# Mutating a minibinder against a Bacillota addiction module antitoxin

A tyrosine on a strand of the target offered a binder both a backbone to pair with and an aromatic ring to lie against. Nearby helices added lysines and hydrophobic side chains to the site. The target was an addiction module antitoxin from Bacillota, and the binder had 94 residues. Every structure and every effect on binding here was computed, and none was measured.

Target sequence: MKMKYRIEYEKSCVKYLKKLDKNTQIRIINAINQLPFGDIKRLQGSTEDYRLRVGQYRVIFSRYEEELLVKIIQISPRGQIYK

Starting binder: QFFPMSYFVNRFDYILENNPKLYNSIIKQLESYRKGKGAAKVKTKEEKIAAAIVGGILLAAKKDEEMDAEEKKDLLDVLLNYMDSRLEEFKKSQ

This is the structural model for those sequences.
């Protein structure tokens, strides 16, 4: 049986996706749909917040294991490299 | 303010695999609304079912008074782009 999470998007994320070109939108949506698989990392100091990397973008999400729920909080370009 | 995106994505994926005619009819209904033409005319069984499904999506979006008209339009654009992409992939896998 495949583990499927319910995935909810913060409405600002839908607005951000709409600004991106079609191919980028679809790439990000497909990557989100495969969560919790993919290039993910837990954010420092958090128990439920993670970052998913999709090309030159990062997706901040919260994972609630007991509910099999993922909430997409923010989609943004990856940060500057000289950090 | 969260939108249950995976509910629609998963439902559309299921429909595409099991009833591609219905899937195409849903796309045509969504396109008609995106163009400002409202519901497209329906003749076939699939077209009538598609109209009911899209009507339900739009009614659910209107029920959320915190989502304004531009946010609802953004949702339709994103959903339609997704559905078009999956249809292209489906046709290539045939």
């Amino acid at each position: 049986m495949k583990m499927k999470y319910r995935i909810e998007y913060e409405k600002s994320c839908v607005k951000y996706l709409k600004k991106l070109d079609k191919n980028t939108q679809i790439r990000i949506i497909n990557a989100i749909n495969q969560l919790p698989f993919g290039d993910i990392k837990r954010l420092q100091g958090s128990t439920e917040d993670y970052r998913l990397r999709v090309g030159q973008y990062r997706v901040i999400f919260s994972r609630y294991e007991e509910e099999l729920l993922v909430k997409i909080i923010q989609i943004s370009p990856r940060g500057q490299i000289y950090k | 303010q969260f939108f249950p995106m995976s509910y629609f994505v998963n439902r559309f994926d299921y429909i595409l695999e099991n009833n591609p005619k219905l899937y195409n009819s849903i796309i045509k209904q969504l396109e008609s609304y995106r163009k400002g033409k409202g519901a497209a005319k329906v003749k076939t069984k699939e077209e009538k079912i598609a109209a009911a499904i899209v009507g339900g999506i739009l009614l659910a979006a209107k029920k959320d008074e915190e989502m304004d008209a531009e946010e609802k339009k953004d949702l339709l654009d994103v959903l339609l782009n997704y559905m078009d992409s999956r249809l292209e992939e489906f046709k290539k896998s045939q």

The binder's first few residues made backbone hydrogen bonds to target Ile7, Tyr9 and Lys11, while its fourth helix ran along target Lys18, Lys22, Gln25, Ile26 and Ile29. Each step made one mutation in the running best, initially the starting binder, and was judged against it.

## Step 1: proline in place of Asp74

Binder Asp74, in the fourth helix, rested against target Lys18 and formed a salt bridge with it. Proline was expected to hurt binding and was dropped. The complex could not be modelled reliably, but proline removes the charge and lacks a backbone amide hydrogen, so it may have disturbed both contact and helix.

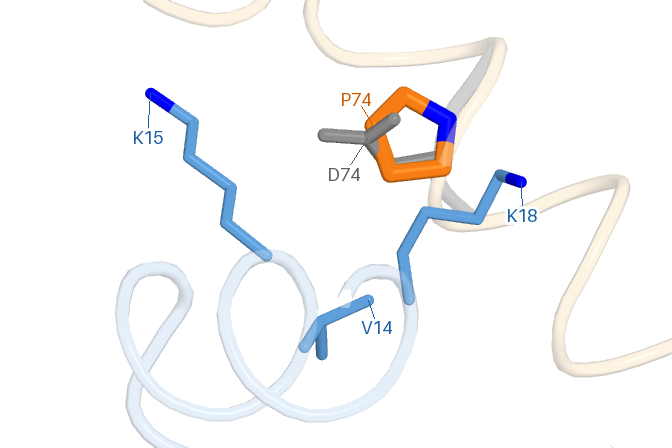
Proline in place of Asp74, with the old side chain gray, the new one orange, and target Val14, Lys15 and Lys18 blue. Only one of the repeated predictions is pictured each time, with dashes for its possible hydrogen bonds; the text goes by what most predictions agree on, which may be fewer bonds.

## Step 2: phenylalanine in place of Asp74

The same acidic partner of target Lys18 became an aromatic residue. This variant was predicted to bind worse and had no dependable placement on the target. Phenylalanine fits a helix better than proline does, so the lost charge was a plausible common cause. Asp74 stayed.

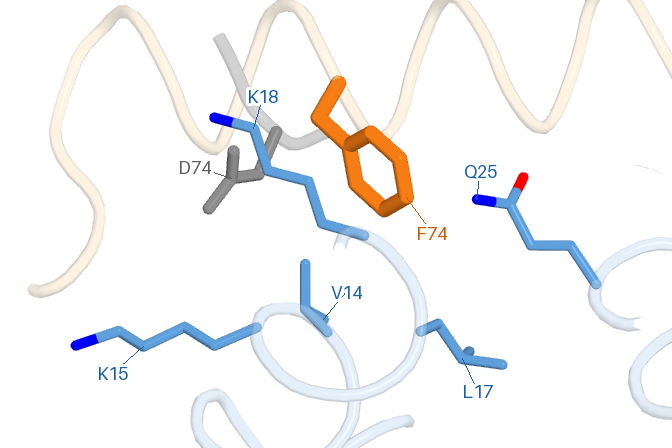
Phenylalanine in place of Asp74, near target Leu17, Lys18 and Gln25.

## Step 3: tyrosine in place of Phe2

On the binder's strand, Phe2 lay across target Glu8, Tyr9, Glu10, Lys71 and Ile73. Tyrosine was computed to be neutral and was not kept. Its ring retained those neighbours except Ile73, and contacts appeared elsewhere with target Lys4, Lys11 and Gln25. The shared aromatic ring probably did most of the work.

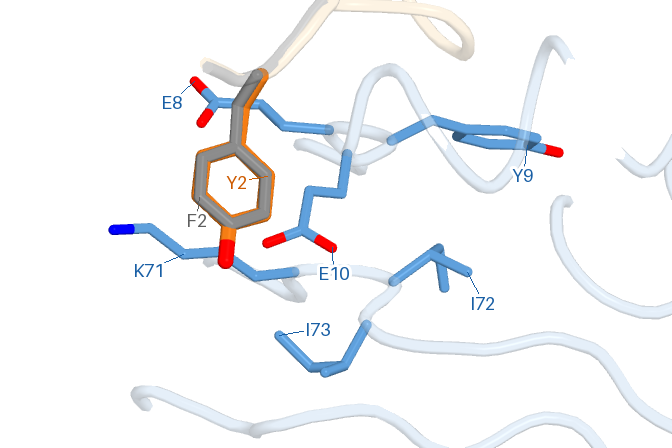
Tyrosine in place of Phe2, with target Glu8, Tyr9, Glu10, Lys71 and Ile73.

## Step 4: aspartate in place of Tyr82

Binder Tyr82 leaned on target Ile29 from the fourth helix. Aspartate was computed to be unfavorable, so the tyrosine remained. No trustworthy complex emerged, although a short, charged side chain would presumably cover an isoleucine poorly.

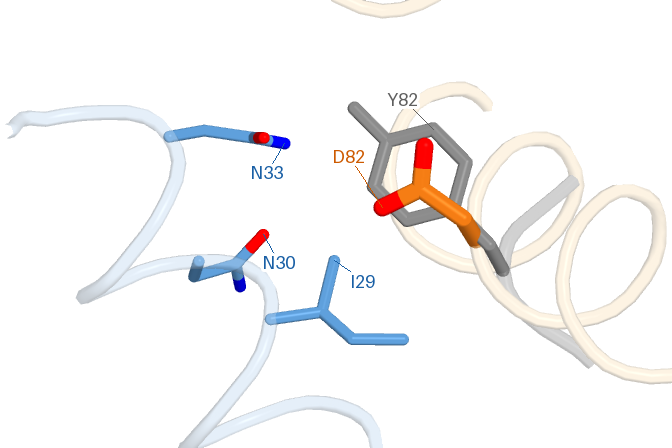
Aspartate in place of Tyr82, beside target Ile29, Asn30 and Asn33.

## Step 5: phenylalanine in place of Met5

Met5, in the binder's first helix, touched target Tyr9 and shared a backbone hydrogen bond with target Ile7. With phenylalanine the design was predicted to bind about as well, leaving the running best unchanged. The ring still met Tyr9, the backbone bond disappeared, and binder Val78 reached target Leu17. Gains and losses may have cancelled.

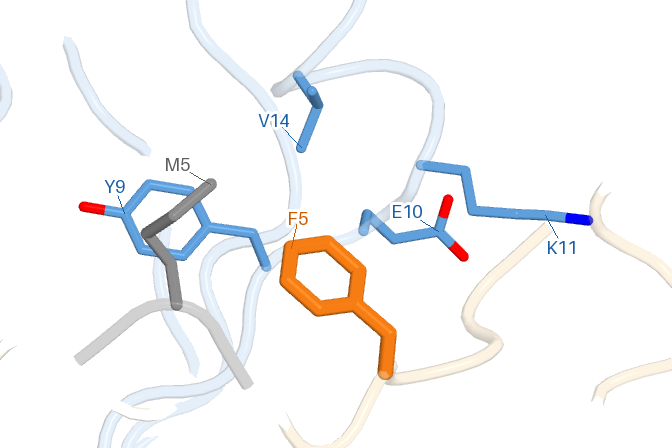
Phenylalanine in place of Met5, with the old binder laid onto the new pose near target Tyr9 and Val14.

## Step 6: lysine in place of Pro4

Pro4, on the binder's strand, only grazed target Ile7 and Glu8. Lysine was expected to make little difference and was not adopted. It lay against target Glu8 without a salt bridge, and binder Phe3 gained contact with target Lys11 and Val14. Binder Met5 lost its backbone bond to Ile7, perhaps offsetting the extra packing.

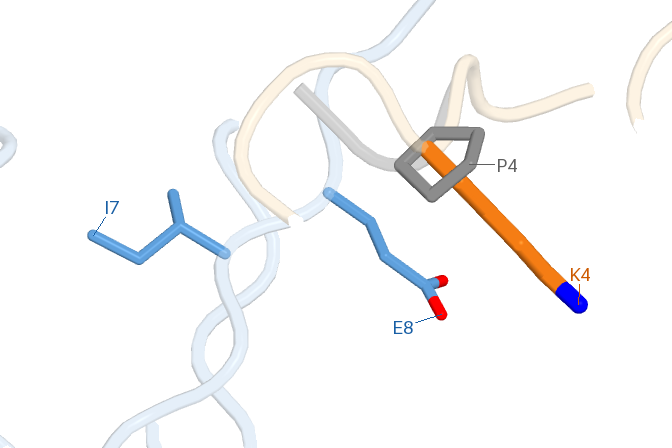
Lysine in place of Pro4, next to target Ile7 and Glu8.

## Step 7: tyrosine in place of Met5

This mutation again replaced the methionine that contacted target Ile7 and Tyr9. The design was predicted to bind worse and was set aside. Its position on the target was uncertain. Since phenylalanine had been tolerated, the likely difficulty was the added hydroxyl, which needs room and a polar partner.

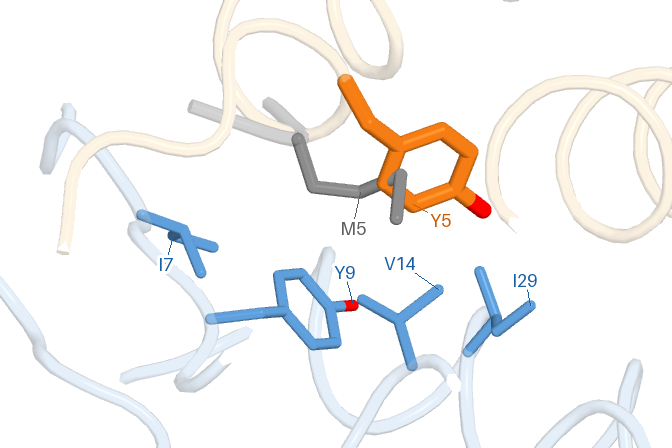
Tyrosine in place of Met5, among target Ile7, Tyr9, Val14 and Ile29.

## Step 8: lysine in place of Gln1

At the binder's amino terminus, Gln1 touched target Lys11, and their backbones were hydrogen bonded. Lysine was expected to help, and this variant became the running best. Only the backbone bond remained and nothing new formed, so the contacts did not explain the gain.

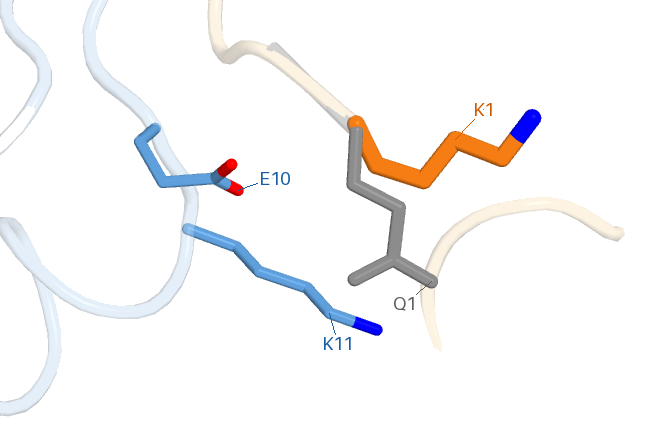
Lysine in place of Gln1, alongside target Glu10 and Lys11.

## Step 9: aspartate in place of Glu47

Glu47, in the binder's third helix, had no lasting contact with the target. Shortening it to aspartate was computed to be neutral, and glutamate was retained. Aspartate made no stable contact either, and keeping the charge probably left that surface much as before.

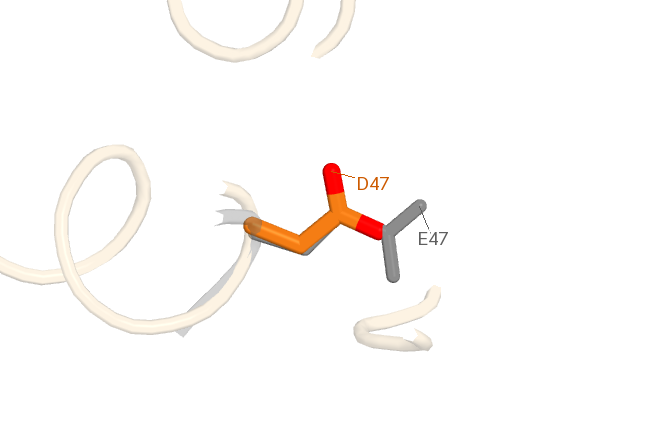
Aspartate in place of Glu47, with no target residue close enough to draw.

## Step 10: lysine in place of Leu75

Binder Leu75, in the fourth helix, only brushed target Val14. The lysine variant was predicted to bind far worse and was discarded. With no reliable complex to inspect, the cause remained a guess: leucine may have helped seat the helix in hydrophobic surroundings, where burying a charge is costly.

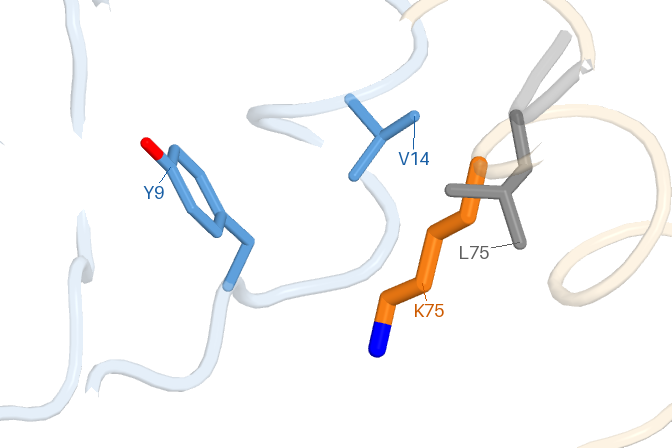
Lysine in place of Leu75, near target Tyr9 and Val14.

## Step 11: glycine in place of Glu66

Glu66 sat in the loop before the binder's fourth helix and made no consistent target contact. Glycine was computed to be strongly favorable and was carried forward together with Lys1.

The Gly66 backbone hydrogen bonded to target Lys11. Neighbouring binder Met67 settled against target Lys11 and Val14, and binder Asn10 gained a hydrogen bond to target Asn33. Glycine allows backbone angles that other residues disfavor, so it may have relaxed the loop and let the whole binder fit more closely.

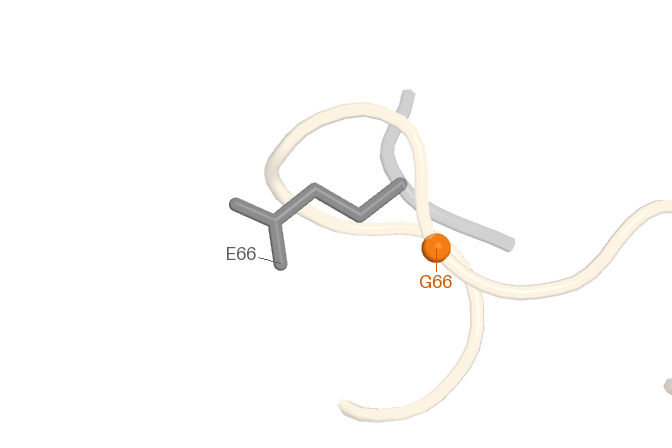
Glycine in place of Glu66, with no target residue within drawing range.

## Step 12: tryptophan in place of Glu71

Binder Glu71, in the fourth helix, lay against target Lys11 in a salt bridge. Tryptophan was expected neither to help nor to hurt, so Glu71 stayed. The new residue hydrogen bonded to the Lys11 backbone and covered target Lys11 and Val14, while binder Met67 lost contact with both. One large side chain seemed simply to have taken over from another.

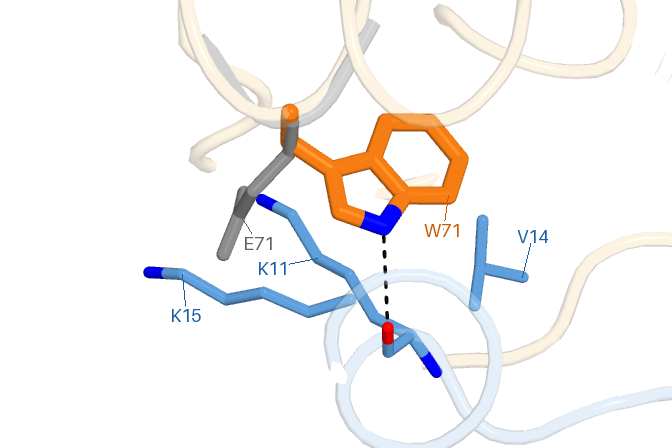
Tryptophan in place of Glu71, with target Lys11, Val14 and Lys15.

## Step 13: asparagine in place of Phe2

A small amide replaced the binder ring that spanned target Glu8, Tyr9, Glu10, Lys71 and Ile73. The mutation was expected to hurt and was not kept. Asparagine hydrogen bonded to Glu8 but touched only Glu8 and Tyr9, and binder Lys1 lost the packing against target Lys11 that it had in the running best. Given that tyrosine was tolerated, broad coverage apparently mattered more than an added hydrogen bond.

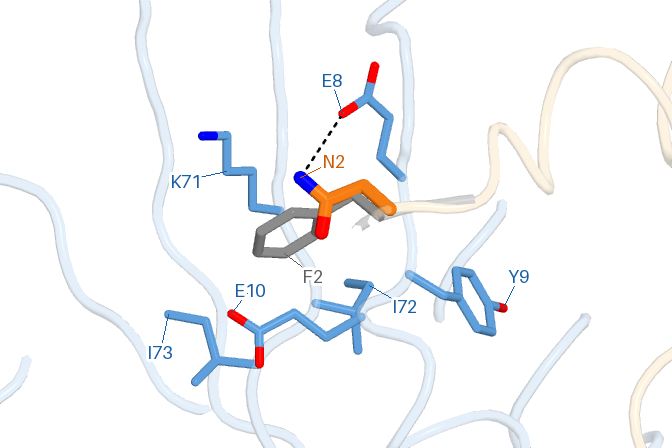
Asparagine in place of Phe2, with target Glu8, Tyr9, Glu10, Lys71 and Ile73.

## Step 14: serine in place of Asn81

From the fourth helix, binder Asn81 touched target Lys22 and hydrogen bonded to target Gln25. Serine was computed to be unfavorable, and asparagine remained. Contact with Lys22 survived, but the bond to Gln25 vanished, as did the packing of binder Lys1 against target Lys11. Serine was probably too short to reach the glutamine.

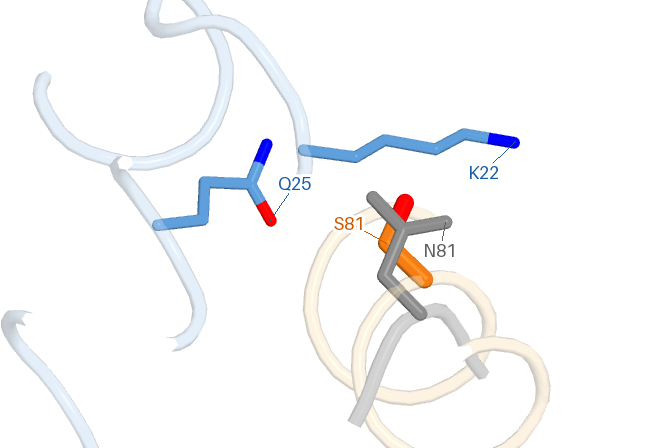
Serine in place of Asn81, beside target Lys22 and Gln25.

## Step 15: glutamine in place of Lys1

In the running best, binder Lys1 rested on target Lys11 and made backbone hydrogen bonds to it and to target Glu10. With the starting glutamine restored, the design was predicted to bind better and became the running best, still carrying Gly66.

Glutamine kept just the backbone bond to Lys11, so again the contacts offered no explanation. The opposite mutation had been favored while Glu66 was present. The preference may have depended on that loop, or may have reflected variability in the predictions.

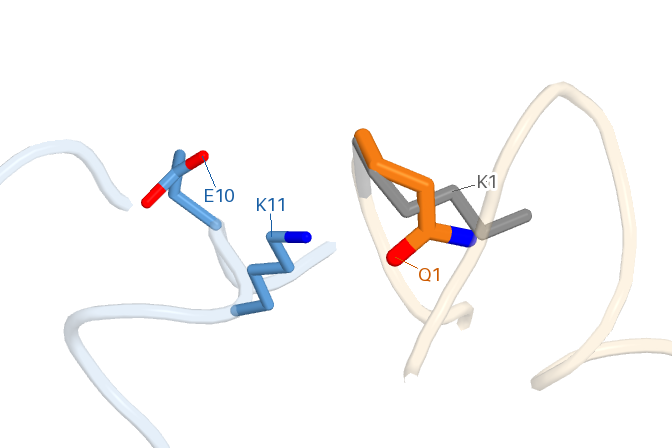
Glutamine in place of Lys1, alongside target Glu10 and Lys11.

## Step 16: lysine in place of Ile27

Ile27, in the binder's second helix, had no regular partner on the target. The lysine variant was predicted to bind about equally well and was not retained. Lysine found no partner either, and the position was presumably exposed enough to accept a charge.

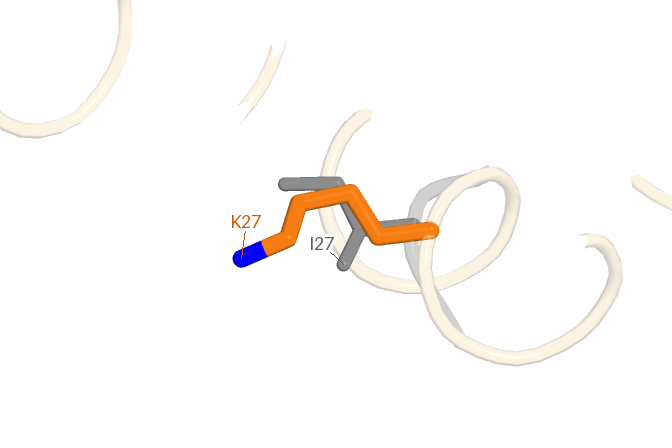
Lysine in place of Ile27, with no target residue near enough to show.

## Step 17: leucine in place of Met5

Binder Met5 still lay against target Tyr9, with its backbone bonded to target Ile7. Leucine was expected to hurt greatly and was rejected. It touched Tyr9, but both it and binder Ser6 lacked the earlier hydrogen bonds to Ile7. A salt bridge from binder Asp74 to target Lys18 and contact between binder Val78 and target Gln25 did not compensate.

Leucine's branched shape may have pushed the neighbouring backbone off the target strand. Phenylalanine, tested in the starting binder, had spared the Ser6 bonds, which could explain its milder effect.

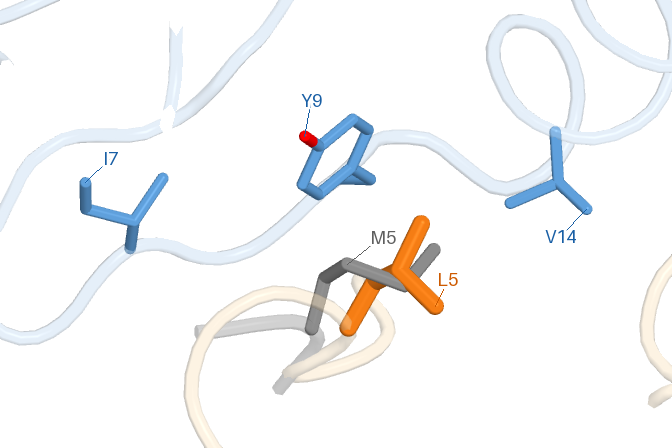
Leucine in place of Met5, among target Ile7, Tyr9 and Val14.

## Step 18: leucine in place of Gly66

In the running best, binder Gly66 made only glancing contact with target Lys11. Leucine was computed to be strongly unfavorable, so glycine stayed. The leucine backbone hydrogen bonded to Lys11, while binder Asn10 lost its bond to target Asn33. A backbone bond to Lys11 was therefore unlikely to explain glycine's advantage, and loop freedom better fitted its lead over both glutamate and leucine.

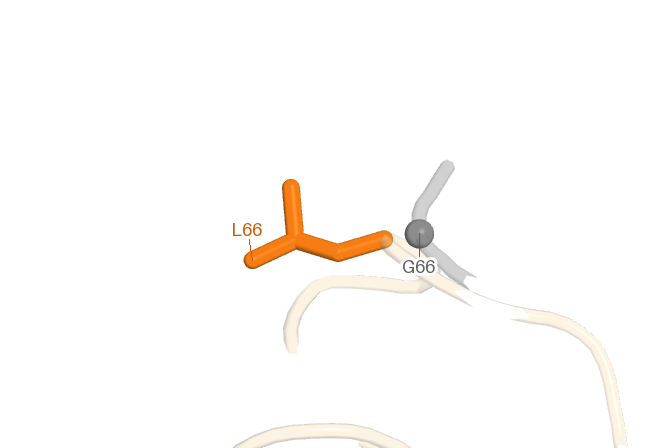
Leucine in place of Gly66, with no target residue close enough to appear.

## The resulting design and what the target wanted

The overall best was the design from step 15. Because position 1 had reverted, it differed from the start only by glycine in place of Glu66. It was predicted to bind far better than the start, with a confidently modelled interface.

Final binder: QFFPMSYFVNRFDYILENNPKLYNSIIKQLESYRKGKGAAKVKTKEEKIAAAIVGGILLAAKKDEGMDAEEKKDLLDVLLNYMDSRLEEFKKSQ

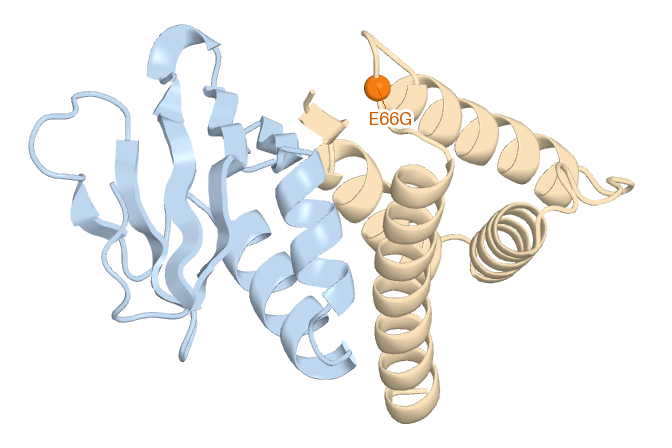
The whole final complex, with the target pale blue, the binder pale orange and orange spheres marking glycine in place of Glu66.

Along the target's strand, the predictions favored backbone pairing from binder Gln1, Phe3, Met5 and Ser6 to target Lys11, Tyr9 and Ile7. They preferred an aromatic ring at binder position 2 and methionine or phenylalanine at position 5, with no consistent side chain preference at position 1.

Against the target's helices, they favored an acid at binder position 74, beside binder Asp77 and facing target Lys18, and an amide at 81 long enough to reach target Gln25. Binder Leu75 supplied hydrophobic cover for target Val14, as Tyr82 did for target Ile26 and Ile29. In the binder's loop, glycine was strongly preferred at 66.

The binder choices that the predictions disfavored were asparagine at 2, leucine or tyrosine at 5, glutamate or leucine at 66, proline or phenylalanine at 74, lysine at 75, serine at 81 and aspartate at 82.